The target is a DUF488 domain-containing protein from Cyanophyceae: MNKTSKDQYFILTFGYGNRVNYDTLLDYIKEFKIDFLIDVREKPRAWSRKWYGDQLEKFCHEQGIEYLSETTLGNVSGTSHWVSPDPKKAEQVLQDIAQKTQSKTVLLLCAEMDHHRCHRVEVAEKLQELIHLPIKHLE

The starting design is a 78-residue minibinder: VRVLFDFLFRGGSYEYKQNKIMDEFEEIFERYKRRGASPEARERLLNEIREILKRYFPGWSERDVRAFVEFLYEEYFQ

Predicted starting complex, target first:
Amino acid sequence: MNKTSKDQYFILTFGYGNRVNYDTLLDYIKEFKIDFLIDVREKPRAWSRKWYGDQLEKFCHEQGIEYLSETTLGNVSGTSHWVSPDPKKAEQVLQDIAQKTQSKTVLLLCAEMDHHRCHRVEVAEKLQELIHLPIKHLE
Amino acid sequence: VRVLFDFLFRGGSYEYKQNKIMDEFEEIFERYKRRGASPEARERLLNEIREILKRYFPGWSERDVRAFVEFLYEEYFQ
């Protein structure tokens, strides 16, 4: 299977936190040659308009990467422990993502800057069971 | 404003808390957009934002509340 100049593929996680622009995300997109951005927010909106799903989708399109908003990969627990609004559908969505991301680098995006406080850690671990790529939590 | 963001996310209710507060803001933002940008409508909007923030964050100083009100206005109406 022929892949680009990348030596390694990753499951990446990223939280936009208090950022009001895309500068850091763009640096990571270039460094890791990210293929997919998966928005794992139950509702893709934010304090800053930059991080609304429609704005993020436009940005991803301009960078030539695919944006997917997967609200069933969101969290309704109110804590860092992941509870999906629809666990069975979330399982199917993860299977679909795993098929699409074979030999590709994917970034899981949510709001919290510190990944220890966010459900994206558990989502990444579930995806890793399916595609067996290393996980890296970006700051 | 960044200190206020850090404070907002301290309590471990990240997405859930943000969504609950954002539901209220989007309601008042939509009303403001329909009324047009008169000085009276703007003042009403700023007061409504202020009262929502004070309800969710009663420990915030008046200075911090005002700073966040101004931040939200800039983000949504500039």
């Amino acid at each position: 299977m022929n892949k680009t100049s990348k030596d390694q593929y990753f499951i990446l996680t990223f939280g936009y936190g208090n950022r009001v622009n895309y500068d850091t995300l763009l640096d990571y997109i270039k460094e890791f040659k990210i293929d997919f951005l998966i928005d794992v927010r139950e509702k893709p909106r934010a304090w800053s308009r930059k991080w609304y799903g429609d704005q993020l989708e436009k940005f991803c399109h301009e960078q030539g990467i695919e944006y997917l908003s997967e609200t069933t990969l969101g969290n309704v627990s109110g804590t860092s422990h992941w509870v999906s609004p629809d666990p069975k559908k979330a399982e199917q969505v993860l299977q679909d993502i795993a098929q699409k991301t074979q030999s590709k680098t994917v970034l899981l995006l949510c709001a919290e800057m510190d990944h220890h406080r966010c459900h994206r850690v558990e989502v990444a671990e579930k995806l890793q069971e399916l595609i067996h790529l290393p996980i890296k939590h970006l700051e | 404003v960044r200190v206020l963001f850090d404070f907002l996310f301290r309590g471990g209710s990240y997405e859930y808390k943000q969504n609950k507060i954002m539901d209220e803001f989007e309601e008042i933002f939509e009303r403001y957009k329909r009324r047009g940008a008169s000085p009276e409508a703007r003042e009403r909007l700023l007061n409504e934002i202020r009262e929502i923030l004070k309800r969710y964050f009663p420990g915030w100083s008046e200075r911090d509340v005002r700073a966040f009100v101004e931040f939200l206005y800039e983000e949504y109406f500039q």

The site centers on a target loop running from K43 to Y52. Target W47 is surrounded by binder F5, L8, F9, I21, M22, F25 and F68. Binder D23 and E26 form salt bridges with target R45, while binder E75 and Y76, on helix 4, reach target S48, R49 and Y52.

Every structure and binding effect described here is computed, not measured. Each step modifies the baseline, the best design so far, and only improvements are carried forward. Substituted residues always belong to the binder, and their contact partners to the target.

The first step, F71W, enlarges a helix 4 residue that only grazes target W47. Carrying it, the binder forms a predicted interaction about as strong as the baseline's. W71 packs against W47, but binder R10 loses its backbone hydrogen bond to target R117, so gain and loss may cancel.

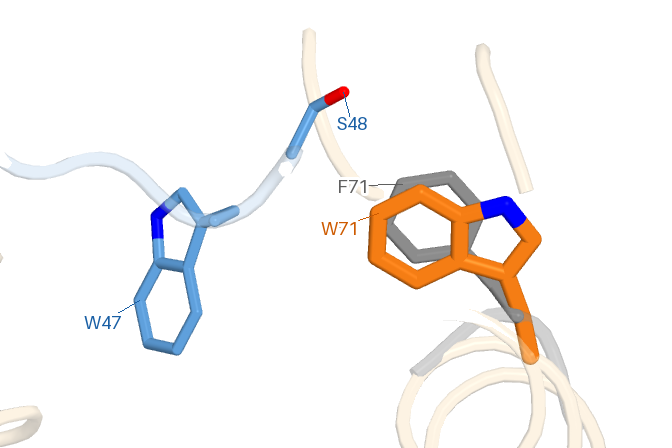
F71W beside target W47 and S48, with the old side chain gray, the new one orange and target residues blue. The close-ups each come from a single predicted structure, whose polar contacts are dashed; the discussion ignores those that don't recur across predictions.

Next, L8W changes a helix 1 contact with W47, and E75Y replaces an acid that hydrogen-bonds to S48 and the R49 backbone. Following these substitutions, the target is expected to be bound worse than by the baseline. No reliable pose emerges, and either larger ring could be responsible.

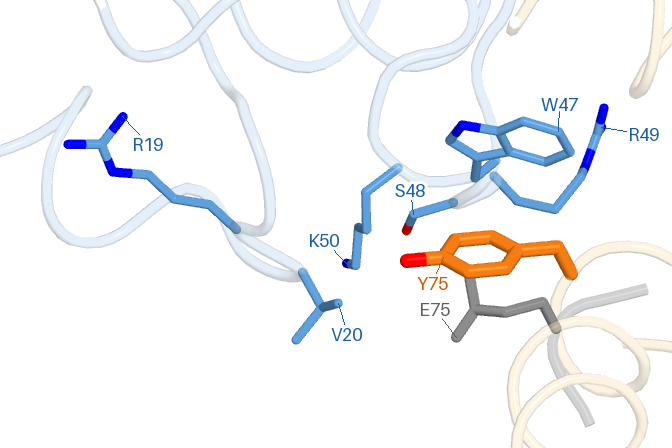
E75Y laid onto the earlier pose, near target W47, S48 and R49.

F5Y adds a hydroxyl to a ring lying against W47, S13Q lengthens a loop residue that brushes G78, and E75K reverses the charge beside S48 and R49. The combination seems unfavorable to predicted binding. The binder's placement becomes uncertain. Repulsion between the lysine and target R49 is plausible, though not tested alone.

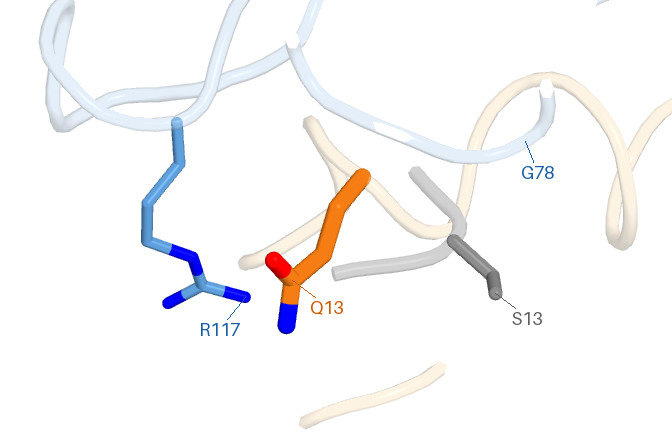
S13Q with target G78 and R117.

Y76H replaces a tyrosine that rests on R49 and Y52 and hydrogen-bonds to Y52 and the A46 backbone. The substitution stabilizes the modelled complex and joins the baseline. H76 keeps both packing partners and bonds to the W47 backbone instead, while binder F71 gains contact with target V20. The smaller polar ring may fit the loop more comfortably.

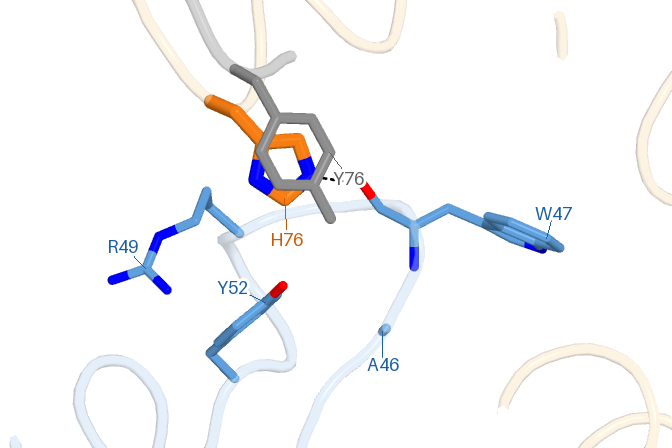
Y76H among target A46, W47, R49 and Y52.

On helix 2, Y16R replaces a ring packed against G78, and E26D shortens an acid paired with R45. In this variant, predicted recognition is poorer than in the baseline. R16 only skims the target, D26 keeps the salt bridge without the packing, and binder N19 loses a hydrogen bond to R45. Preserving a charge need not preserve the fit around it.

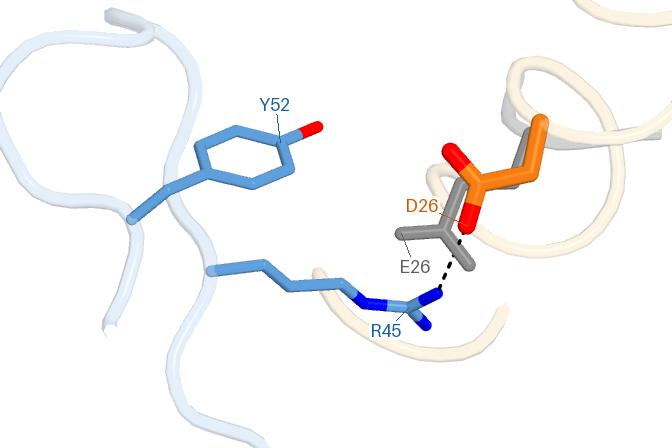
E26D with target R45 and Y52.

E75F, on its own, replaces the acid bonded to S48 and the R49 backbone. Following it, computed binding is sharply reduced. No dependable pose is found, probably because a phenyl ring cannot accept the hydrogen bonds that the carboxylate does.

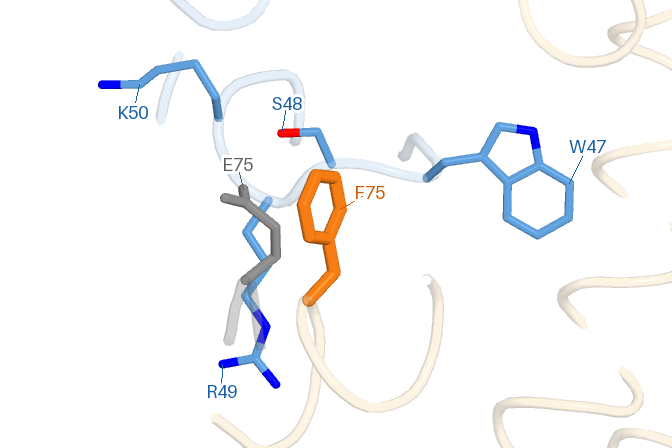
E75F near target S48, R49 and K50.

V3E puts a charge at a helix 1 position with no lasting target contact. With it, the predicted interaction roughly matches the baseline's. E3 also stays clear of the target, which likely explains the indifference, and valine is retained.

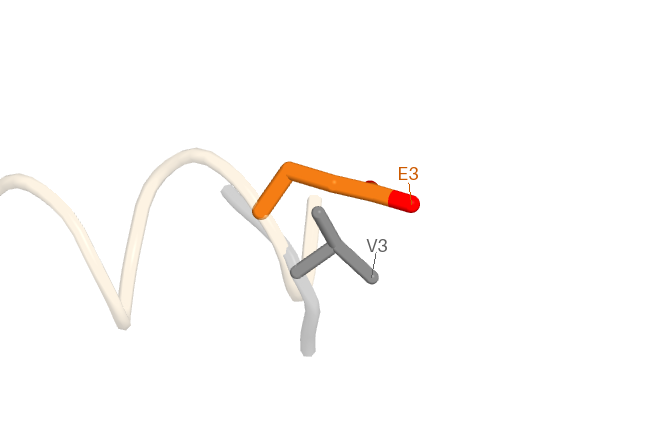
V3E, with no target residue close enough to draw.

Y14D removes a loop tyrosine that hydrogen-bonds to W47 and packs against W47, A111 and E112, while E75D shortens the acid at S48 and R49. The target is now expected to be bound better than by the baseline, and both are kept. D75 preserves the glutamate's contacts, whereas D14 hardly reaches E112. The contacts do not explain the gain.

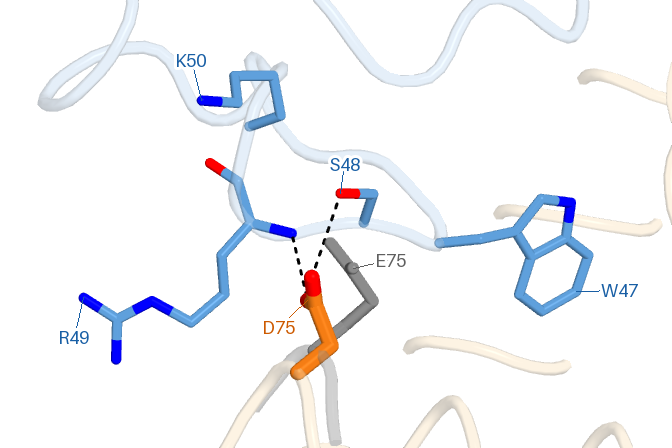
E75D near target S48, R49 and K50.

L4Q and I28A alter residues without steady target contacts, and N19H replaces an asparagine that bonds to R45 through both backbone and side chain. Placed in the baseline, the trio appears unfavorable to modelled binding. H19 gains packing against K43 but loses the side-chain bond. Trimming binder I28 might also loosen the binder's own fold.

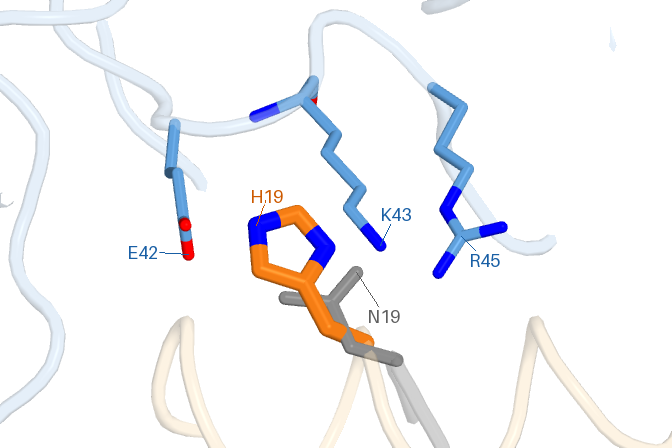
N19H with target E42, K43 and R45.

R10P changes a loop residue lightly touching E112, Q18N shortens an amide that packs and hydrogen-bonds with W47, and F71I removes a ring now lying on W47 and S48. Together they greatly destabilize the predicted complex. The new asparagine scarcely reaches W47 and I71 makes no steady contact, suggesting that both positions need longer side chains.

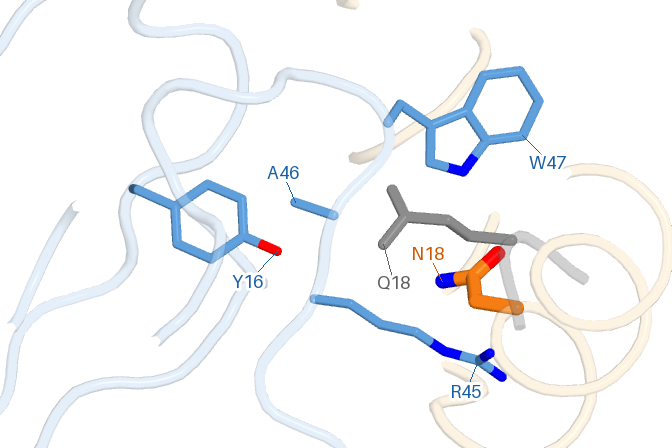
Q18N with target R45, A46 and W47.

E26P replaces the helix 2 glutamate that lies against R45 and pairs with its charge. Computed recognition is far poorer than in the baseline. P26 has no lasting target contact. Besides removing the salt bridge, proline lacks a backbone NH and may distort the helix.

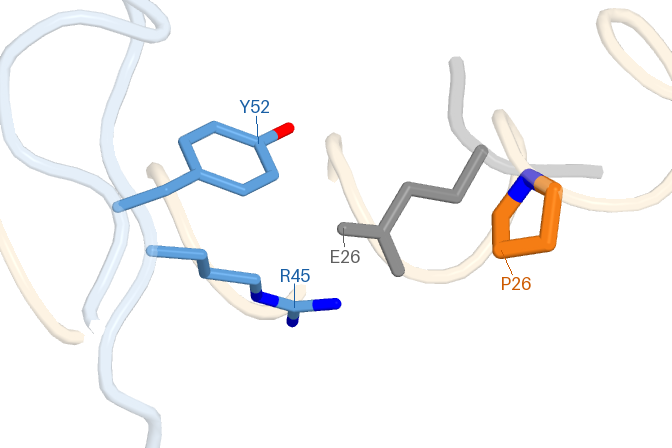
E26P with target R45 and Y52.

Y16M changes a contact with V76 and G78, Q18W replaces the amide bonded to W47, and E26Y removes the acid at R45. Following these substitutions, predicted binding falls steeply. M16 and W18 still pack against the same partners, but the hydrogen bond and salt bridge vanish, and binder I21 loses W47. Aromatic bulk seems a poor exchange for these polar contacts.

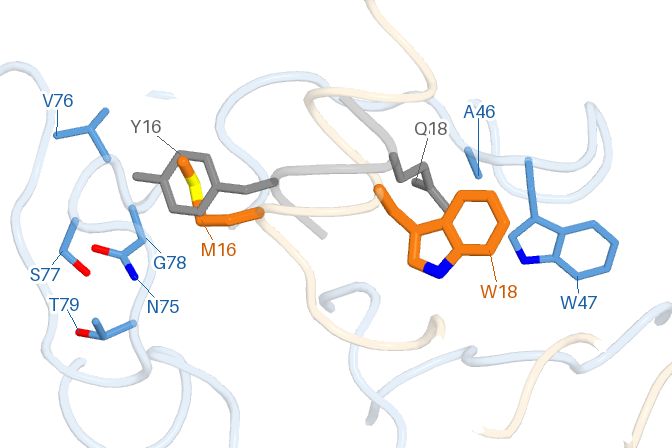
Y16M and Q18W with target W47, V76 and G78.

L4Q, away from the interface, now accompanies Q18K, at the amide bonded to W47, and F71W, at the ring on W47 and S48. Carrying all three, the binder forms a stronger predicted interaction and becomes the baseline. K18 packs against W47 without the hydrogen bond, and W71 keeps both partners. Lysine's long aliphatic stem may suit the indole, but although F71W alone was neutral earlier, no substitution can be credited separately.

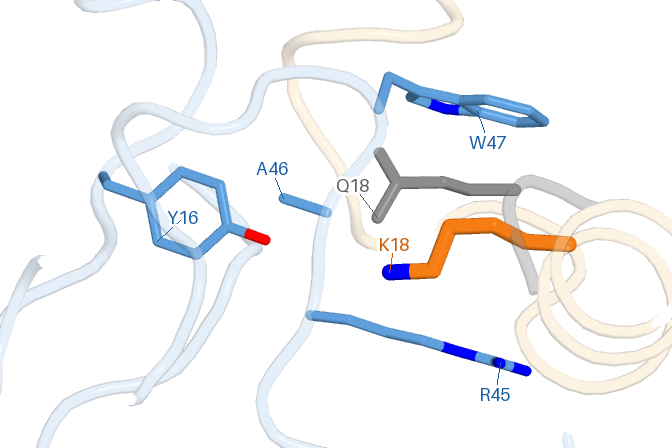
Q18K with target R45, A46 and W47.

I21A trims a helix 2 side chain that sits against W47. Afterward, the target is expected to be bound worse than by the baseline. Alanine hardly reaches the indole, and a new contact from binder F57 to W47 apparently fails to make up for the lost hydrophobic cover.

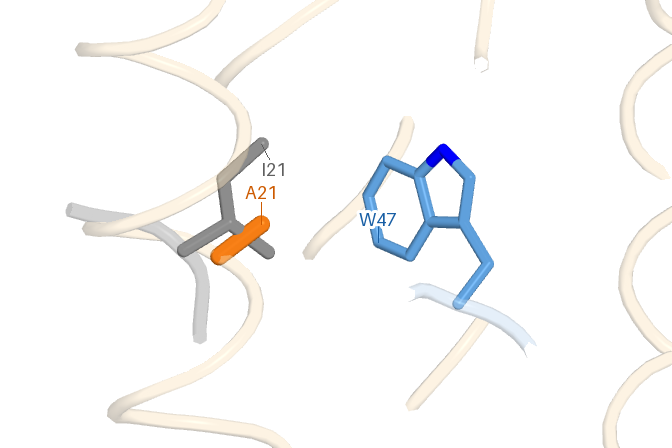
I21A beside target W47.

N19H again replaces the asparagine bonded to R45, this time with M22I, at a methionine touching R45 and W47. The pair appears favorable to computed binding and is adopted. H19 now keeps both bonds to R45 and packs against K43 and R45, while I22 adds A46. This closer fit may outweigh the lost salt bridge between binder D23 and target K43.

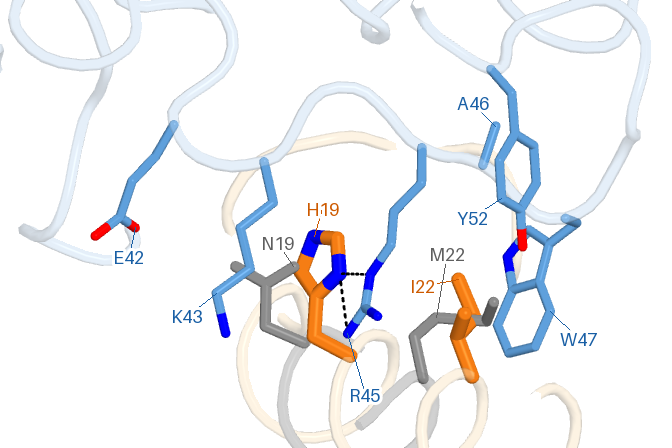
M22I and N19H with target K43, R45, A46 and W47.

I21L reshapes a contact with W47, and H76F replaces the histidine bonded to the W47 backbone. The result is a strongly destabilized complex in the prediction. The binder cannot be placed with confidence. Phenylalanine cannot make histidine's hydrogen bond, though leucine's different branching may also contribute.

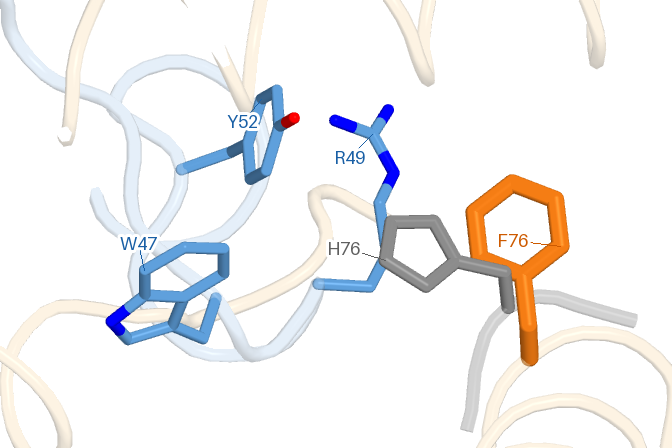
H76F laid onto the earlier pose, with target W47, R49 and Y52.

R10K alters a marginal contact with E112, and K18G removes a side chain lying on W47. In this variant, modelled recognition is much poorer than in the baseline. Neither new residue holds a target contact. Glycine is the likelier cause, since it both uncovers the indole and tends to weaken helices.

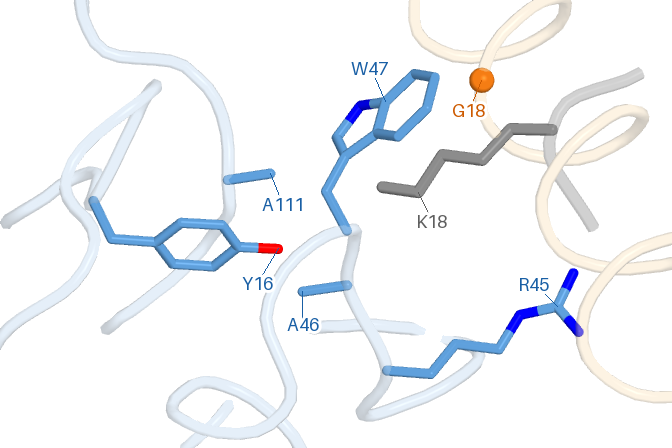
K18G with target R45, A46 and W47.

F25Y adds a hydroxyl to a ring packed against W47, and L72W enlarges a helix 4 residue that just brushes it. Following these changes, predicted binding is reduced. Both new rings touch the target only lightly, and binder H76 loses its bond to W47 and its packing with Y52. The added bulk may crowd the pocket.

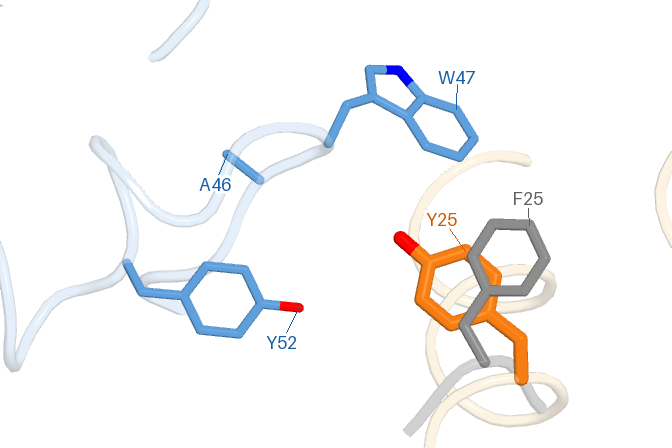
F25Y with target A46, W47 and Y52.

R2H changes a contact with target N18, I22L reshapes the residue against R45, A46 and W47, and D23Q neutralizes an acid paired with R45. Carrying these, the binder forms a far weaker predicted interaction than the baseline. No trustworthy pose remains, so the missing charge is only one candidate explanation.

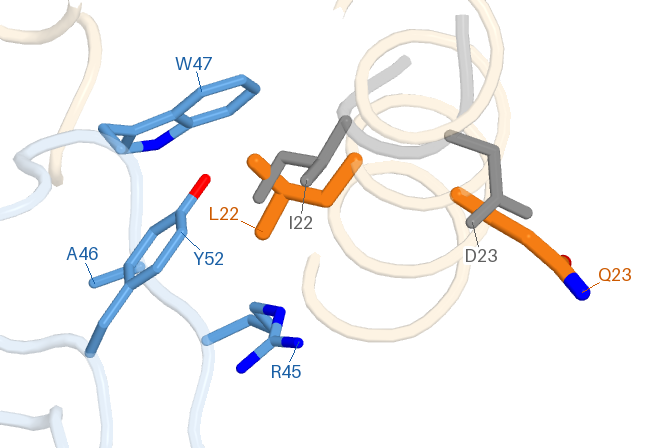
I22L and D23Q with target R45, A46 and W47.

The best design carries L4Q, Y14D, Q18K, N19H, M22I, F71W, E75D and Y76H, and is predicted to bind far better than the start: VRVQFDFLFRGGSDEYKKHKIIDEFEEIFERYKRRGASPEARERLLNEIREILKRYFPGWSERDVRAFVEWLYEDHFQ

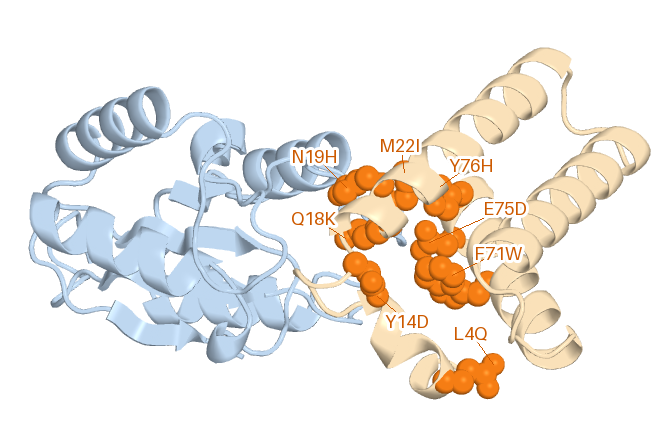
The final complex, with the target pale blue, the binder pale orange and side chains that differ from the start as orange spheres.

The predictions favor a binder that encloses target W47 in a fitted hydrophobic pocket, here formed by binder F9, I21, I22, F25, F68 and W71, with a long side chain such as lysine at position 18. Beside it, they favor meeting target R45 with acids at binder positions 23 and 26 and a hydrogen-bonding residue at 19. Along target W47 to Y52, they favor an acid at binder position 75 and a small polar ring at 76, both able to bond to the loop's backbone.

They disfavor shrinking binder positions 18 or 21, adding bulk at 25 and 72 together, placing proline at 26, and giving up the acids or the polar ring. Several of these preferences come from combined substitutions. The clearest single-substitution evidence supports isoleucine over alanine at 21, glutamate over proline at 26, an acid over phenylalanine at 75, and histidine over tyrosine at 76.